The target is a type II toxin-antitoxin system RelE/ParE family toxin from the DPANN group.

Target sequence: MSYQLKWSNLALESLEKLPFEIAERILKKLDQVKENPKHFIEGLVGLDFKKVRVGDYRVLVDLLENEKIIAIRDLGHRKNIYKKYKTD

Starting antibody Fv, with each chain numbered sequentially: VH: QVQLVESGGGVVQPGRSLRLSCAASGFTFEDYNMHWVRQAPGKGLEWVAVMYADDGTTDYVDSVKGRFTISRDNSKNTLYLQMNRLRAEDTAVYYCARRKGGRADDDGGLGHRDMDVWGQGTTVTVSS VL: DIQMTQSPSSLSASVGDRVTITCRASQGIGKVLGWYQQKPGKAPKRLIYAADKLDSGVPSRFSGSGSGTEFTLTISSVQPEDFVTYYCLQALIRPYTFGGGTKVEIK

A model of the two together, with the target as the first chain:
Amino acid sequence: MSYQLKWSNLALESLEKLPFEIAERILKKLDQVKENPKHFIEGLVGLDFKKVRVGDYRVLVDLLENEKIIAIRDLGHRKNIYKKYKTD
Amino acid sequence: QVQLVESGGGVVQPGRSLRLSCAASGFTFEDYNMHWVRQAPGKGLEWVAVMYADDGTTDYVDSVKGRFTISRDNSKNTLYLQMNRLRAEDTAVYYCARRKGGRADDDGGLGHRDMDVWGQGTTVTVSS
Amino acid sequence: DIQMTQSPSSLSASVGDRVTITCRASQGIGKVLGWYQQKPGKAPKRLIYAADKLDSGVPSRFSGSGSGTEFTLTISSVQPEDFVTYYCLQALIRPYTFGGGTKVEIK
Repeated sequence: MSYQLKWSNLALESLEKLPFEIAERILKKLDQVKENPKHFIEGLVGLDFKKVRVGDYRVLVDLLENEKIIAIRDLGHRKNIYKKYKTD
Repeated sequence: QVQLVESGGGVVQPGRSLRLSCAASGFTFEDYNMHWVRQAPGKGLEWVAVMYADDGTTDYVDSVKGRFTISRDNSKNTLYLQMNRLRAEDTAVYYCARRKGGRADDDGGLGHRDMDVWGQGTTVTVSS
Repeated sequence: DIQMTQSPSSLSASVGDRVTITCRASQGIGKVLGWYQQKPGKAPKRLIYAADKLDSGVPSRFSGSGSGTEFTLTISSVQPEDFVTYYCLQALIRPYTFGGGTKVEIK
């Protein structure tokens, strides 16, 4: 059962700034994820959102199961992305 | 009133340089990503360059990389395009355009992508 | 690069007709597609953003639809001022790419 992706403006700008090949890999991965979200979407300790891994990159998402929506909150390199969101 | 006004176009020979300016008014310039888009005579639109508001990152269409440089001066609310080693195929009307930065506080949902306000354009003609 | 194929390149219509313009992306772009109107000698004006959201001040006769690779701009009842050129734009990944344009002409 396929989910819809909803992108925040912040996430789209983050994607846009990536090299084309990386952005393309992330987009292709998200196509897989929306067909089987629970297989790919992982929780995060201390944070309200979840993640999808794409190589060295992380896509931060909210999974809205009732609406069948994956809300893309942000994305970035694993070394940098969590700095914005300070964990408890 | 939100306004973008381009200037600096003209007629030049191949190999020469021009610098275009885009004066912004009526909005918080530093919150906006800024773009250049061009249109060759009788042709469609082609994106040329972007400069991001938050970190100053730039990128260009491949045909102008190494020759064109986008820059901005937030204190003067002005965007620039330095065009070096001009070629005949660079002949076009050049527009500047704004797009709200991704970090702007916008509760309205996904993606105010693409450019909402454009200038009137300035014409660059490269001919021998 | 993402290729945007816009069709038709031109069409003829009478005032009051329903007009449909299509853009096809070479790969999925979600809803990150804009529609622009350009009058002769003027800069483009945005009509639609996010595939289906009407920009401020744009008449309600304009609407957009689509997601993924297929997108449509519809003018429900063409008015005299609408006989101009329209472009789609994908702005998901750089380089941003426009469709080739559709000139709407009076019959």

All structures and outcomes here are computed predictions, and none comes from a measurement.

Step 1 makes two changes in CDR-H3, heavy p.Arg99Trp and p.Arg103Trp. Heavy Arg99 forms a salt bridge with the target's Glu16, while heavy Arg103 only grazes its Leu10. The pair is expected to hurt badly, and the starting design remains the baseline. No reliable binding arrangement emerges. Losing the charge pair may be responsible, as may the bulk of two indole rings.

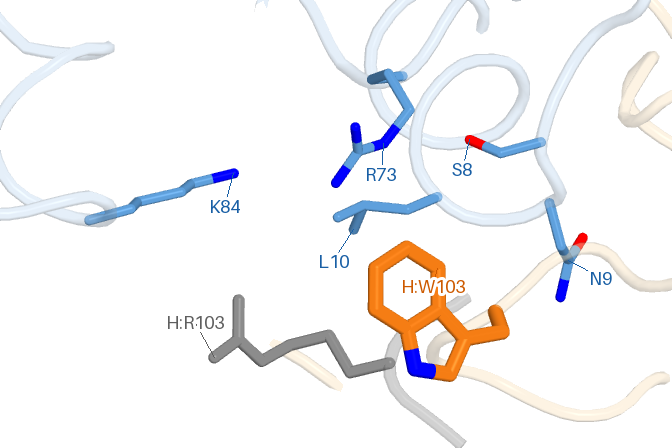
Heavy p.Arg103Trp overlaid on the earlier pose near target Asn9, Leu10 and Lys84, with the old side chain gray, the new one orange and target residues blue. These views use one predicted model apiece and draw its polar contacts as dashes; the description keeps to bonds found in a majority of the models.

Step 2 combines heavy p.Tyr52Leu and p.Asp54Glu in CDR-H2. Heavy Tyr52 lies against target Glu13, Glu16 and Lys17 and hydrogen-bonds to Glu16. Heavy Asp54 pairs with Lys17 but also sits near the like-charged Glu13. This variant is also expected to hurt greatly and is dropped. The antibody cannot be placed with confidence. Leucine lacks the ring and hydroxyl, and a longer acid could crowd Glu13, so either change is suspect.

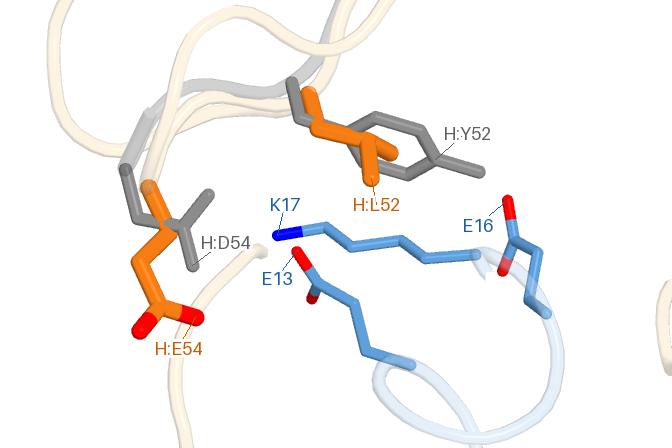
Heavy p.Tyr52Leu and p.Asp54Glu overlaid on the earlier pose beside target Glu13, Glu16 and Lys17.

Step 3 joins heavy p.Asp54Glu with heavy p.Gly102Arg and light p.Arg94Pro. Besides the aspartate's bridge to target Lys17, this involves a hydrogen bond from the glycine's backbone to Glu13. Light Arg94, in CDR-L3, bonds to the backbone of Glu16 and Lys17 and rests on Lys17. Together the changes are expected to hurt severely, so the baseline stands. Again the complex is too uncertain to read. Proline cannot supply arginine's hydrogen bonds, but its share of the damage is unknown.

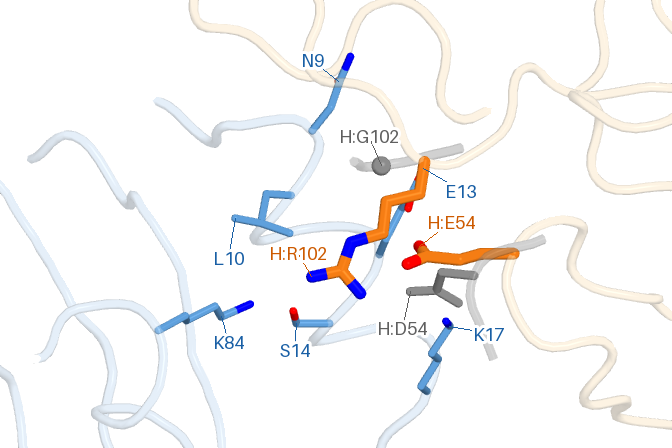
Heavy p.Gly102Arg and p.Asp54Glu near target Asn9, Glu13 and Lys17.

Step 4 is light p.Tyr96Phe alone, in CDR-L3. The tyrosine both packs against target Glu16 and hydrogen-bonds to it. Removing its hydroxyl is expected to help, and the variant becomes the baseline. Phenylalanine keeps the packing without the bond, while heavy Leu110 loses touch with target Lys6. The contacts do not explain the gain, though Glu16 has other polar partners and may have little need of this one.

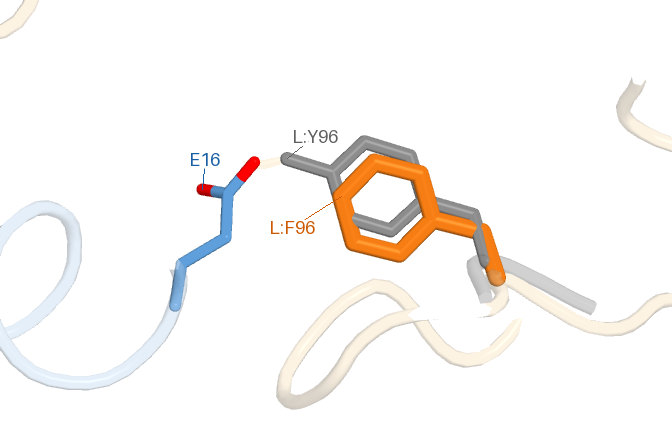
Light p.Tyr96Phe beside target Glu16.

Step 5 pairs heavy p.Arg113Lys with light p.Gly30Leu. The arginine, in CDR-H3, leans on target Leu12 and forms a salt bridge with Glu16. The glycine, in CDR-L1, has no lasting contact. The two are expected to help, and both are carried forward. Heavy Lys113 only brushes target Asn9, but light Leu30 reaches Trp7 and Leu27, and light Ile2 in the framework meets Phe20. New hydrophobic burial plausibly outweighs the lost bridge, although neither change is tested alone.

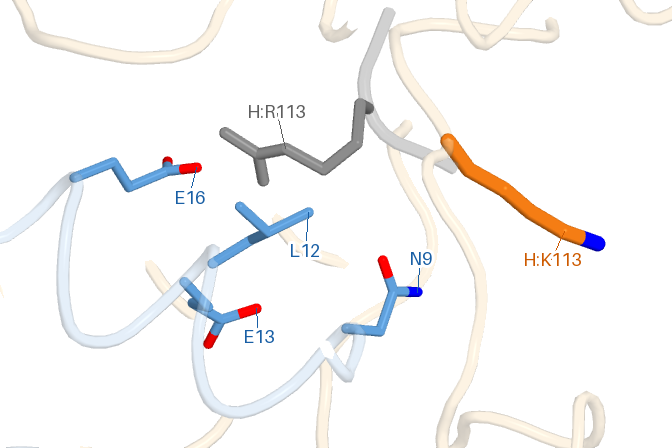
Heavy p.Arg113Lys near target Leu12, Glu13 and Glu16.

Step 6 introduces heavy p.Glu30Ser in CDR-H1, with heavy p.Lys100Leu and p.Gly101Ser in CDR-H3. The glutamate makes no consistent contact, and the other two just skim target Glu13. All three enter the baseline, since the set is expected to help. Heavy Ser30 stays clear of the target, and heavy Ser101 skims Asn9 and Glu13. The backbones of heavy Leu100 and Lys113 now bond to target Asn9, and heavy Gly111 forms a backbone-to-backbone bond with Trp7. Heavy Arg103 also leaves the like-charged target Lys84. A better-seated CDR-H3 may be the reason, despite lost light-chain packing on Phe20 and Ala23.

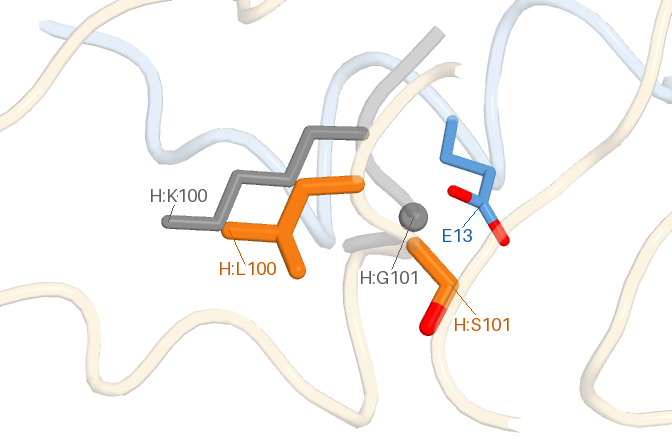
Heavy p.Lys100Leu and p.Gly101Ser beside target Glu13.

Step 7 tries heavy p.Tyr52Leu with heavy p.Gly111Ser. The tyrosine spans target Glu13, Glu16 and Lys17, and the glycine holds the backbone bond to Trp7. The combination is expected to hurt heavily and is discarded. Heavy Leu52 retains only Lys17, and heavy Ser111 loses Trp7 and scarcely reaches Asn9. The backbone bonds from heavy Leu100 and Lys113 to Asn9 vanish too, as does a bond from light Gln27 to target Glu24. Serine may distort the loop, but the missing tyrosine could be enough.

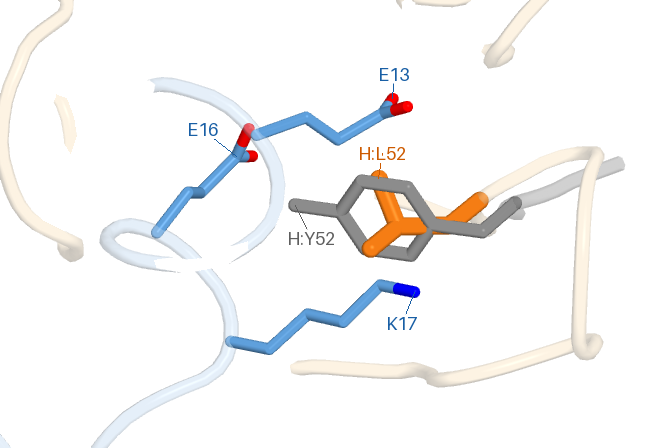
Heavy p.Tyr52Leu beside target Glu13, Glu16 and Lys17.

Step 8 makes heavy p.Asp55Ser and p.Leu110Asn. The aspartate, in CDR-H2, is salt-bridged to target Lys17, and the leucine, in CDR-H3, lies along Lys6, Trp7 and Ser8. These changes are expected to hurt by a wide margin, leaving the baseline as it is. Heavy Ser55 loses contact and heavy Asn110 merely grazes target Asn9. The backbone bonds of heavy Leu100 and Gly111 also break. Giving up a charge pair and a nonpolar contact at once probably loosens both loops.

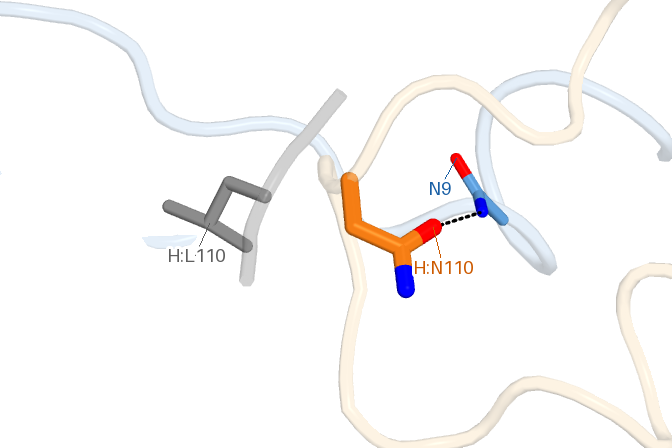
Heavy p.Leu110Asn near target Asn9, with the old binder overlaid on the new pose.

Step 9 tests heavy p.Arg99His and p.Leu110Phe. The arginine bridges to target Glu16, and the leucine covers Lys6 through Ser8. The result is expected to hurt substantially and is not kept. The antibody docks differently, with heavy His99 barely reaching target Glu24 and heavy Phe110 against Leu15, Glu16, Phe20 and Ala23. Histidine is shorter than arginine and mostly neutral, so the original arrangement may have lost an anchor.

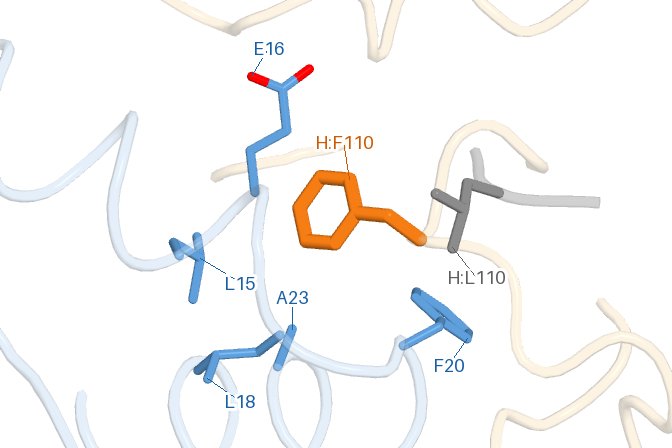
Heavy p.Leu110Phe among target Leu15, Glu16, Phe20 and Ala23, with the old binder overlaid on the new pose.

Step 10 brings together heavy p.Asp114Thr in CDR-H3 and light p.Ile93Leu in CDR-L3. The aspartate has no regular partner on the target, and the isoleucine packs on Phe20. This pair is expected to help and gives a new baseline. Heavy Thr114 stays off the target, while light Leu93 contacts Leu15, Phe20 and Ala23. Heavy Lys113 gains target Leu12 and a salt bridge to Glu16, and light Ile2 returns to Phe20, although heavy Leu100 and Leu110 shed some contacts. Leucine's branching may fit the hydrophobic patch better, and removing the neighboring acid may free the lysine.

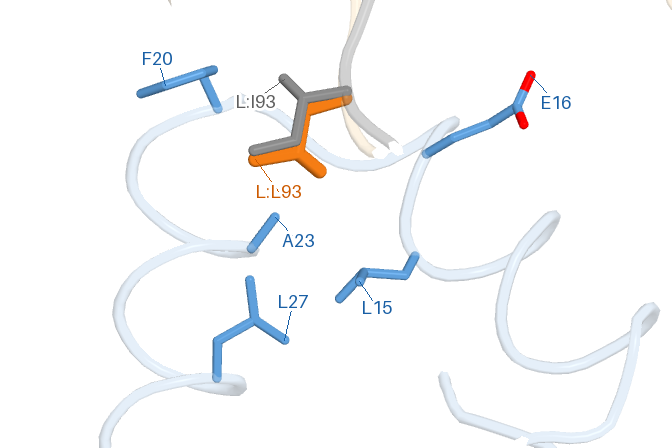
Light p.Ile93Leu among target Leu15, Phe20, Ala23 and Leu27.

Step 11 consists of heavy p.Asn33Asp and p.Leu100Phe. The asparagine, in CDR-H1, hydrogen-bonds to target Glu13, whereas the leucine now has no stable contact. The changes are expected to hurt, and the baseline holds. The binding arrangement shifts, leaving heavy Asp33 near another acid, target Glu24, and heavy Phe100 without a partner. Replacing a hydrogen-bond donor with a negative charge beside Glu13 is a likely cause.

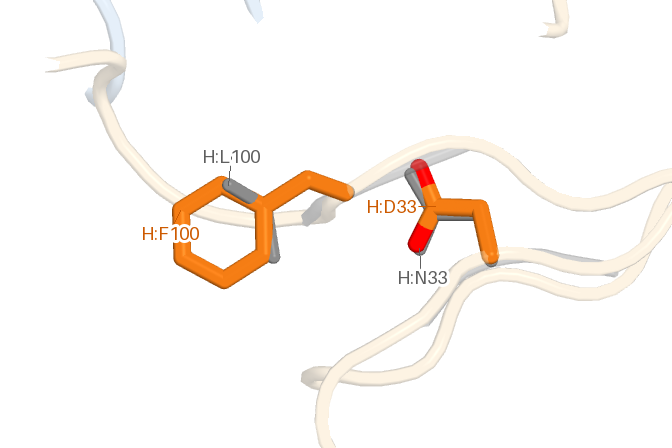
Heavy p.Asn33Asp and p.Leu100Phe, with the old binder overlaid on the new pose and no target residue close enough to draw.

Step 12 applies heavy p.Asp105Asn, heavy p.Lys113Leu and light p.Leu30Lys. The aspartate, in CDR-H3, brushes target Asn9, the lysine touches Leu12 and bridges to Glu16, and the leucine rests on Trp7. The trio is expected to hurt considerably and is set aside. Heavy Asn105 drifts out of contact, heavy Leu113 keeps only Leu12, and light Lys30 still lies on Trp7. The lost bridge may matter, but step 5 tolerates such a loss, so placing a charge on the hydrophobic patch may also contribute.

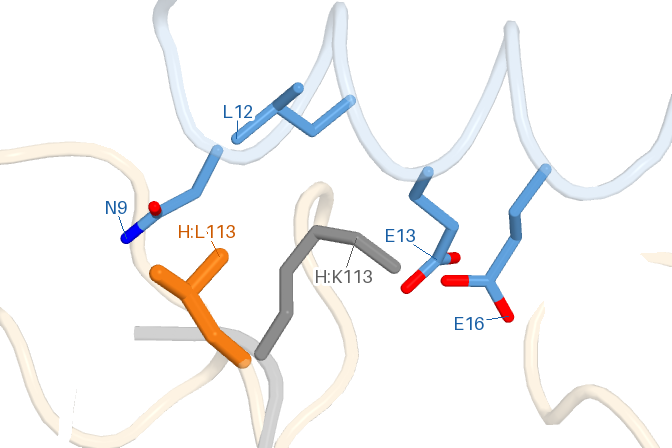
Heavy p.Lys113Leu near target Leu12, Glu13 and Glu16.

Step 13 couples heavy p.Leu110Phe with light p.Arg94Phe. In this baseline the leucine's backbone bonds to target Asn9, and the arginine grips the backbone of Glu16 and Lys17. The two aromatics are expected to hurt sharply, and neither is retained. Heavy Phe110 packs on target Trp7, light Phe94 on Glu16, and light Gln27 on Phe20. The added packing apparently cannot repay the lost hydrogen bonds.

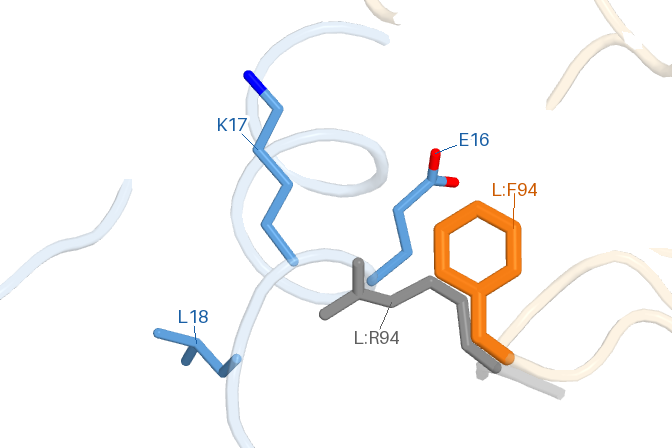
Light p.Arg94Phe near target Glu16, Lys17 and Leu18.

Step 14 makes heavy p.Tyr52Leu by itself. The tyrosine still covers target Glu13, Glu16 and Lys17 and bonds to Glu16. Even alone, the change is expected to hurt greatly, so tyrosine stays. Leucine touches only Lys17, which suggests that the site needs the ring's reach, its hydroxyl or both. This change could account for the outcomes of steps 2 and 7 without any contribution from its companions.

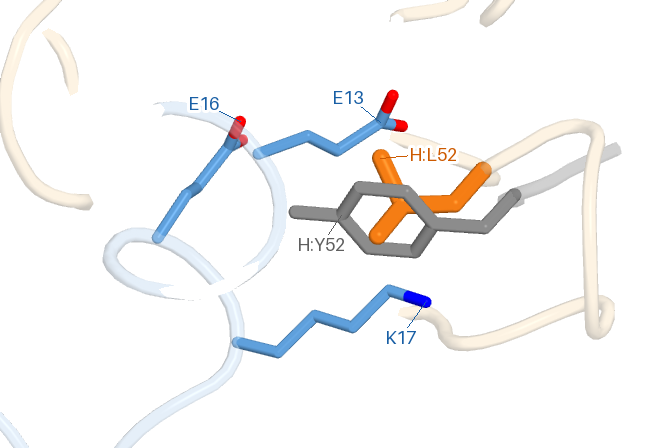
Heavy p.Tyr52Leu with target Glu13, Glu16 and Lys17.

Step 15 is heavy p.Gly109Ile, at a CDR-H3 position that lightly touches target Trp7 and Ser8. It is expected to make little difference, and the baseline is unchanged. Isoleucine only grazes Trp7, so the extra bulk seems to find nothing to fill.

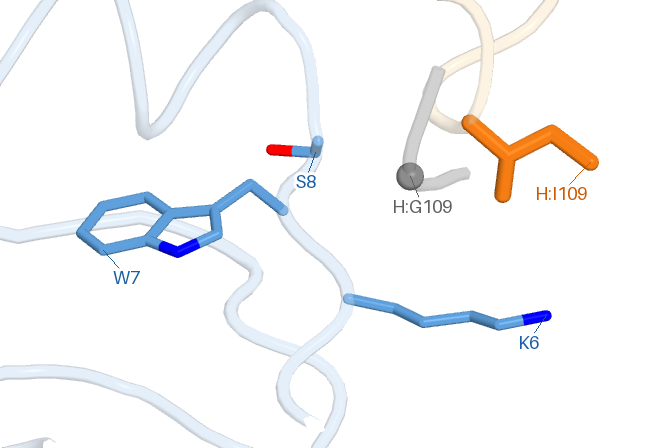
Heavy p.Gly109Ile near target Lys6, Trp7 and Ser8.

Step 16 combines heavy p.Gly102Leu and light p.Arg94Gln. The glycine's backbone bonds to target Glu13, and the arginine bonds to the backbone of Glu16 and Lys17 while packing on Lys17. The pair is expected to hurt and is not adopted. Heavy Leu102 keeps the bond and adds packing on target Asn9 and Glu13, while light Gln94 keeps only the bond to Glu16. Losing Lys17 is the likelier cause, although the two changes are not separated.

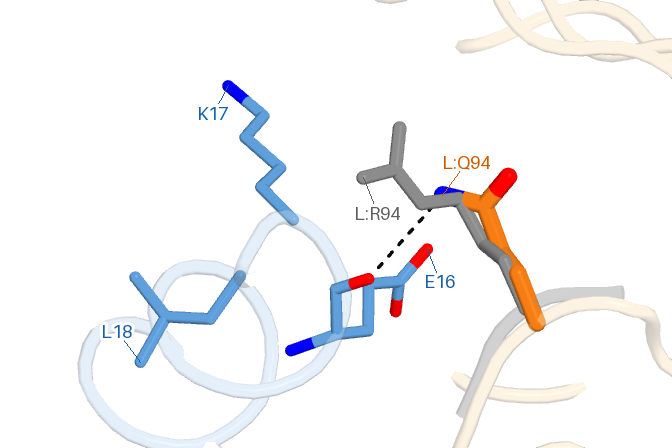
Light p.Arg94Gln near target Glu16, Lys17 and Leu18.

The best design overall is the baseline from step 10. It carries heavy p.Glu30Ser, p.Lys100Leu, p.Gly101Ser, p.Arg113Lys and p.Asp114Thr, with light p.Gly30Leu, p.Ile93Leu and p.Tyr96Phe. Its interface is modelled with confidence, and it is predicted to be a large improvement on the start.

Final sequence: VH: QVQLVESGGGVVQPGRSLRLSCAASGFTFSDYNMHWVRQAPGKGLEWVAVMYADDGTTDYVDSVKGRFTISRDNSKNTLYLQMNRLRAEDTAVYYCARRLSGRADDDGGLGHKTMDVWGQGTTVTVSS VL: DIQMTQSPSSLSASVGDRVTITCRASQGILKVLGWYQQKPGKAPKRLIYAADKLDSGVPSRFSGSGSGTEFTLTISSVQPEDFVTYYCLQALLRPFTFGGGTKVEIK

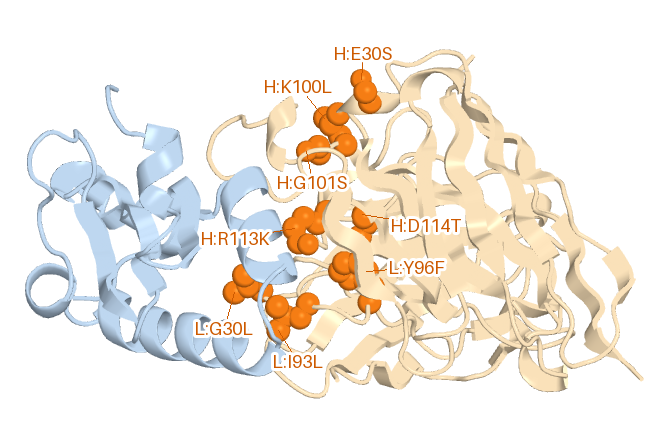
The final complex, with the target pale blue, the binder pale orange and side chains that differ from the start as orange spheres.

The predictions favor a binder that surrounds the target's helical Glu13, Glu16 and Lys17 with complementary polar groups. Heavy Tyr52 spans all three and has the clearest individual support. Heavy Arg99 and Lys113 supply positive charge to the glutamates, heavy Asn33 donates a hydrogen bond to Glu13, and heavy Asp54 and Asp55 meet Lys17. Light Arg94 holds the target backbone there, while light position 96 does better with a plain aromatic ring.

On the neighboring hydrophobic surface, the predictions favor aliphatic side chains: light Leu30 on target Trp7, light Val32 on Leu12, and light Leu92 and Leu93 around Leu15, Phe20 and Ala23. CDR-H3 adds backbone bonds to target Asn9 and Glu13. The predictions argue against leucine at heavy 52. On evidence from combined changes only, they also argue against an acid at heavy 33, a charge at light 30, and replacing heavy Arg99, heavy Leu110 or light Arg94.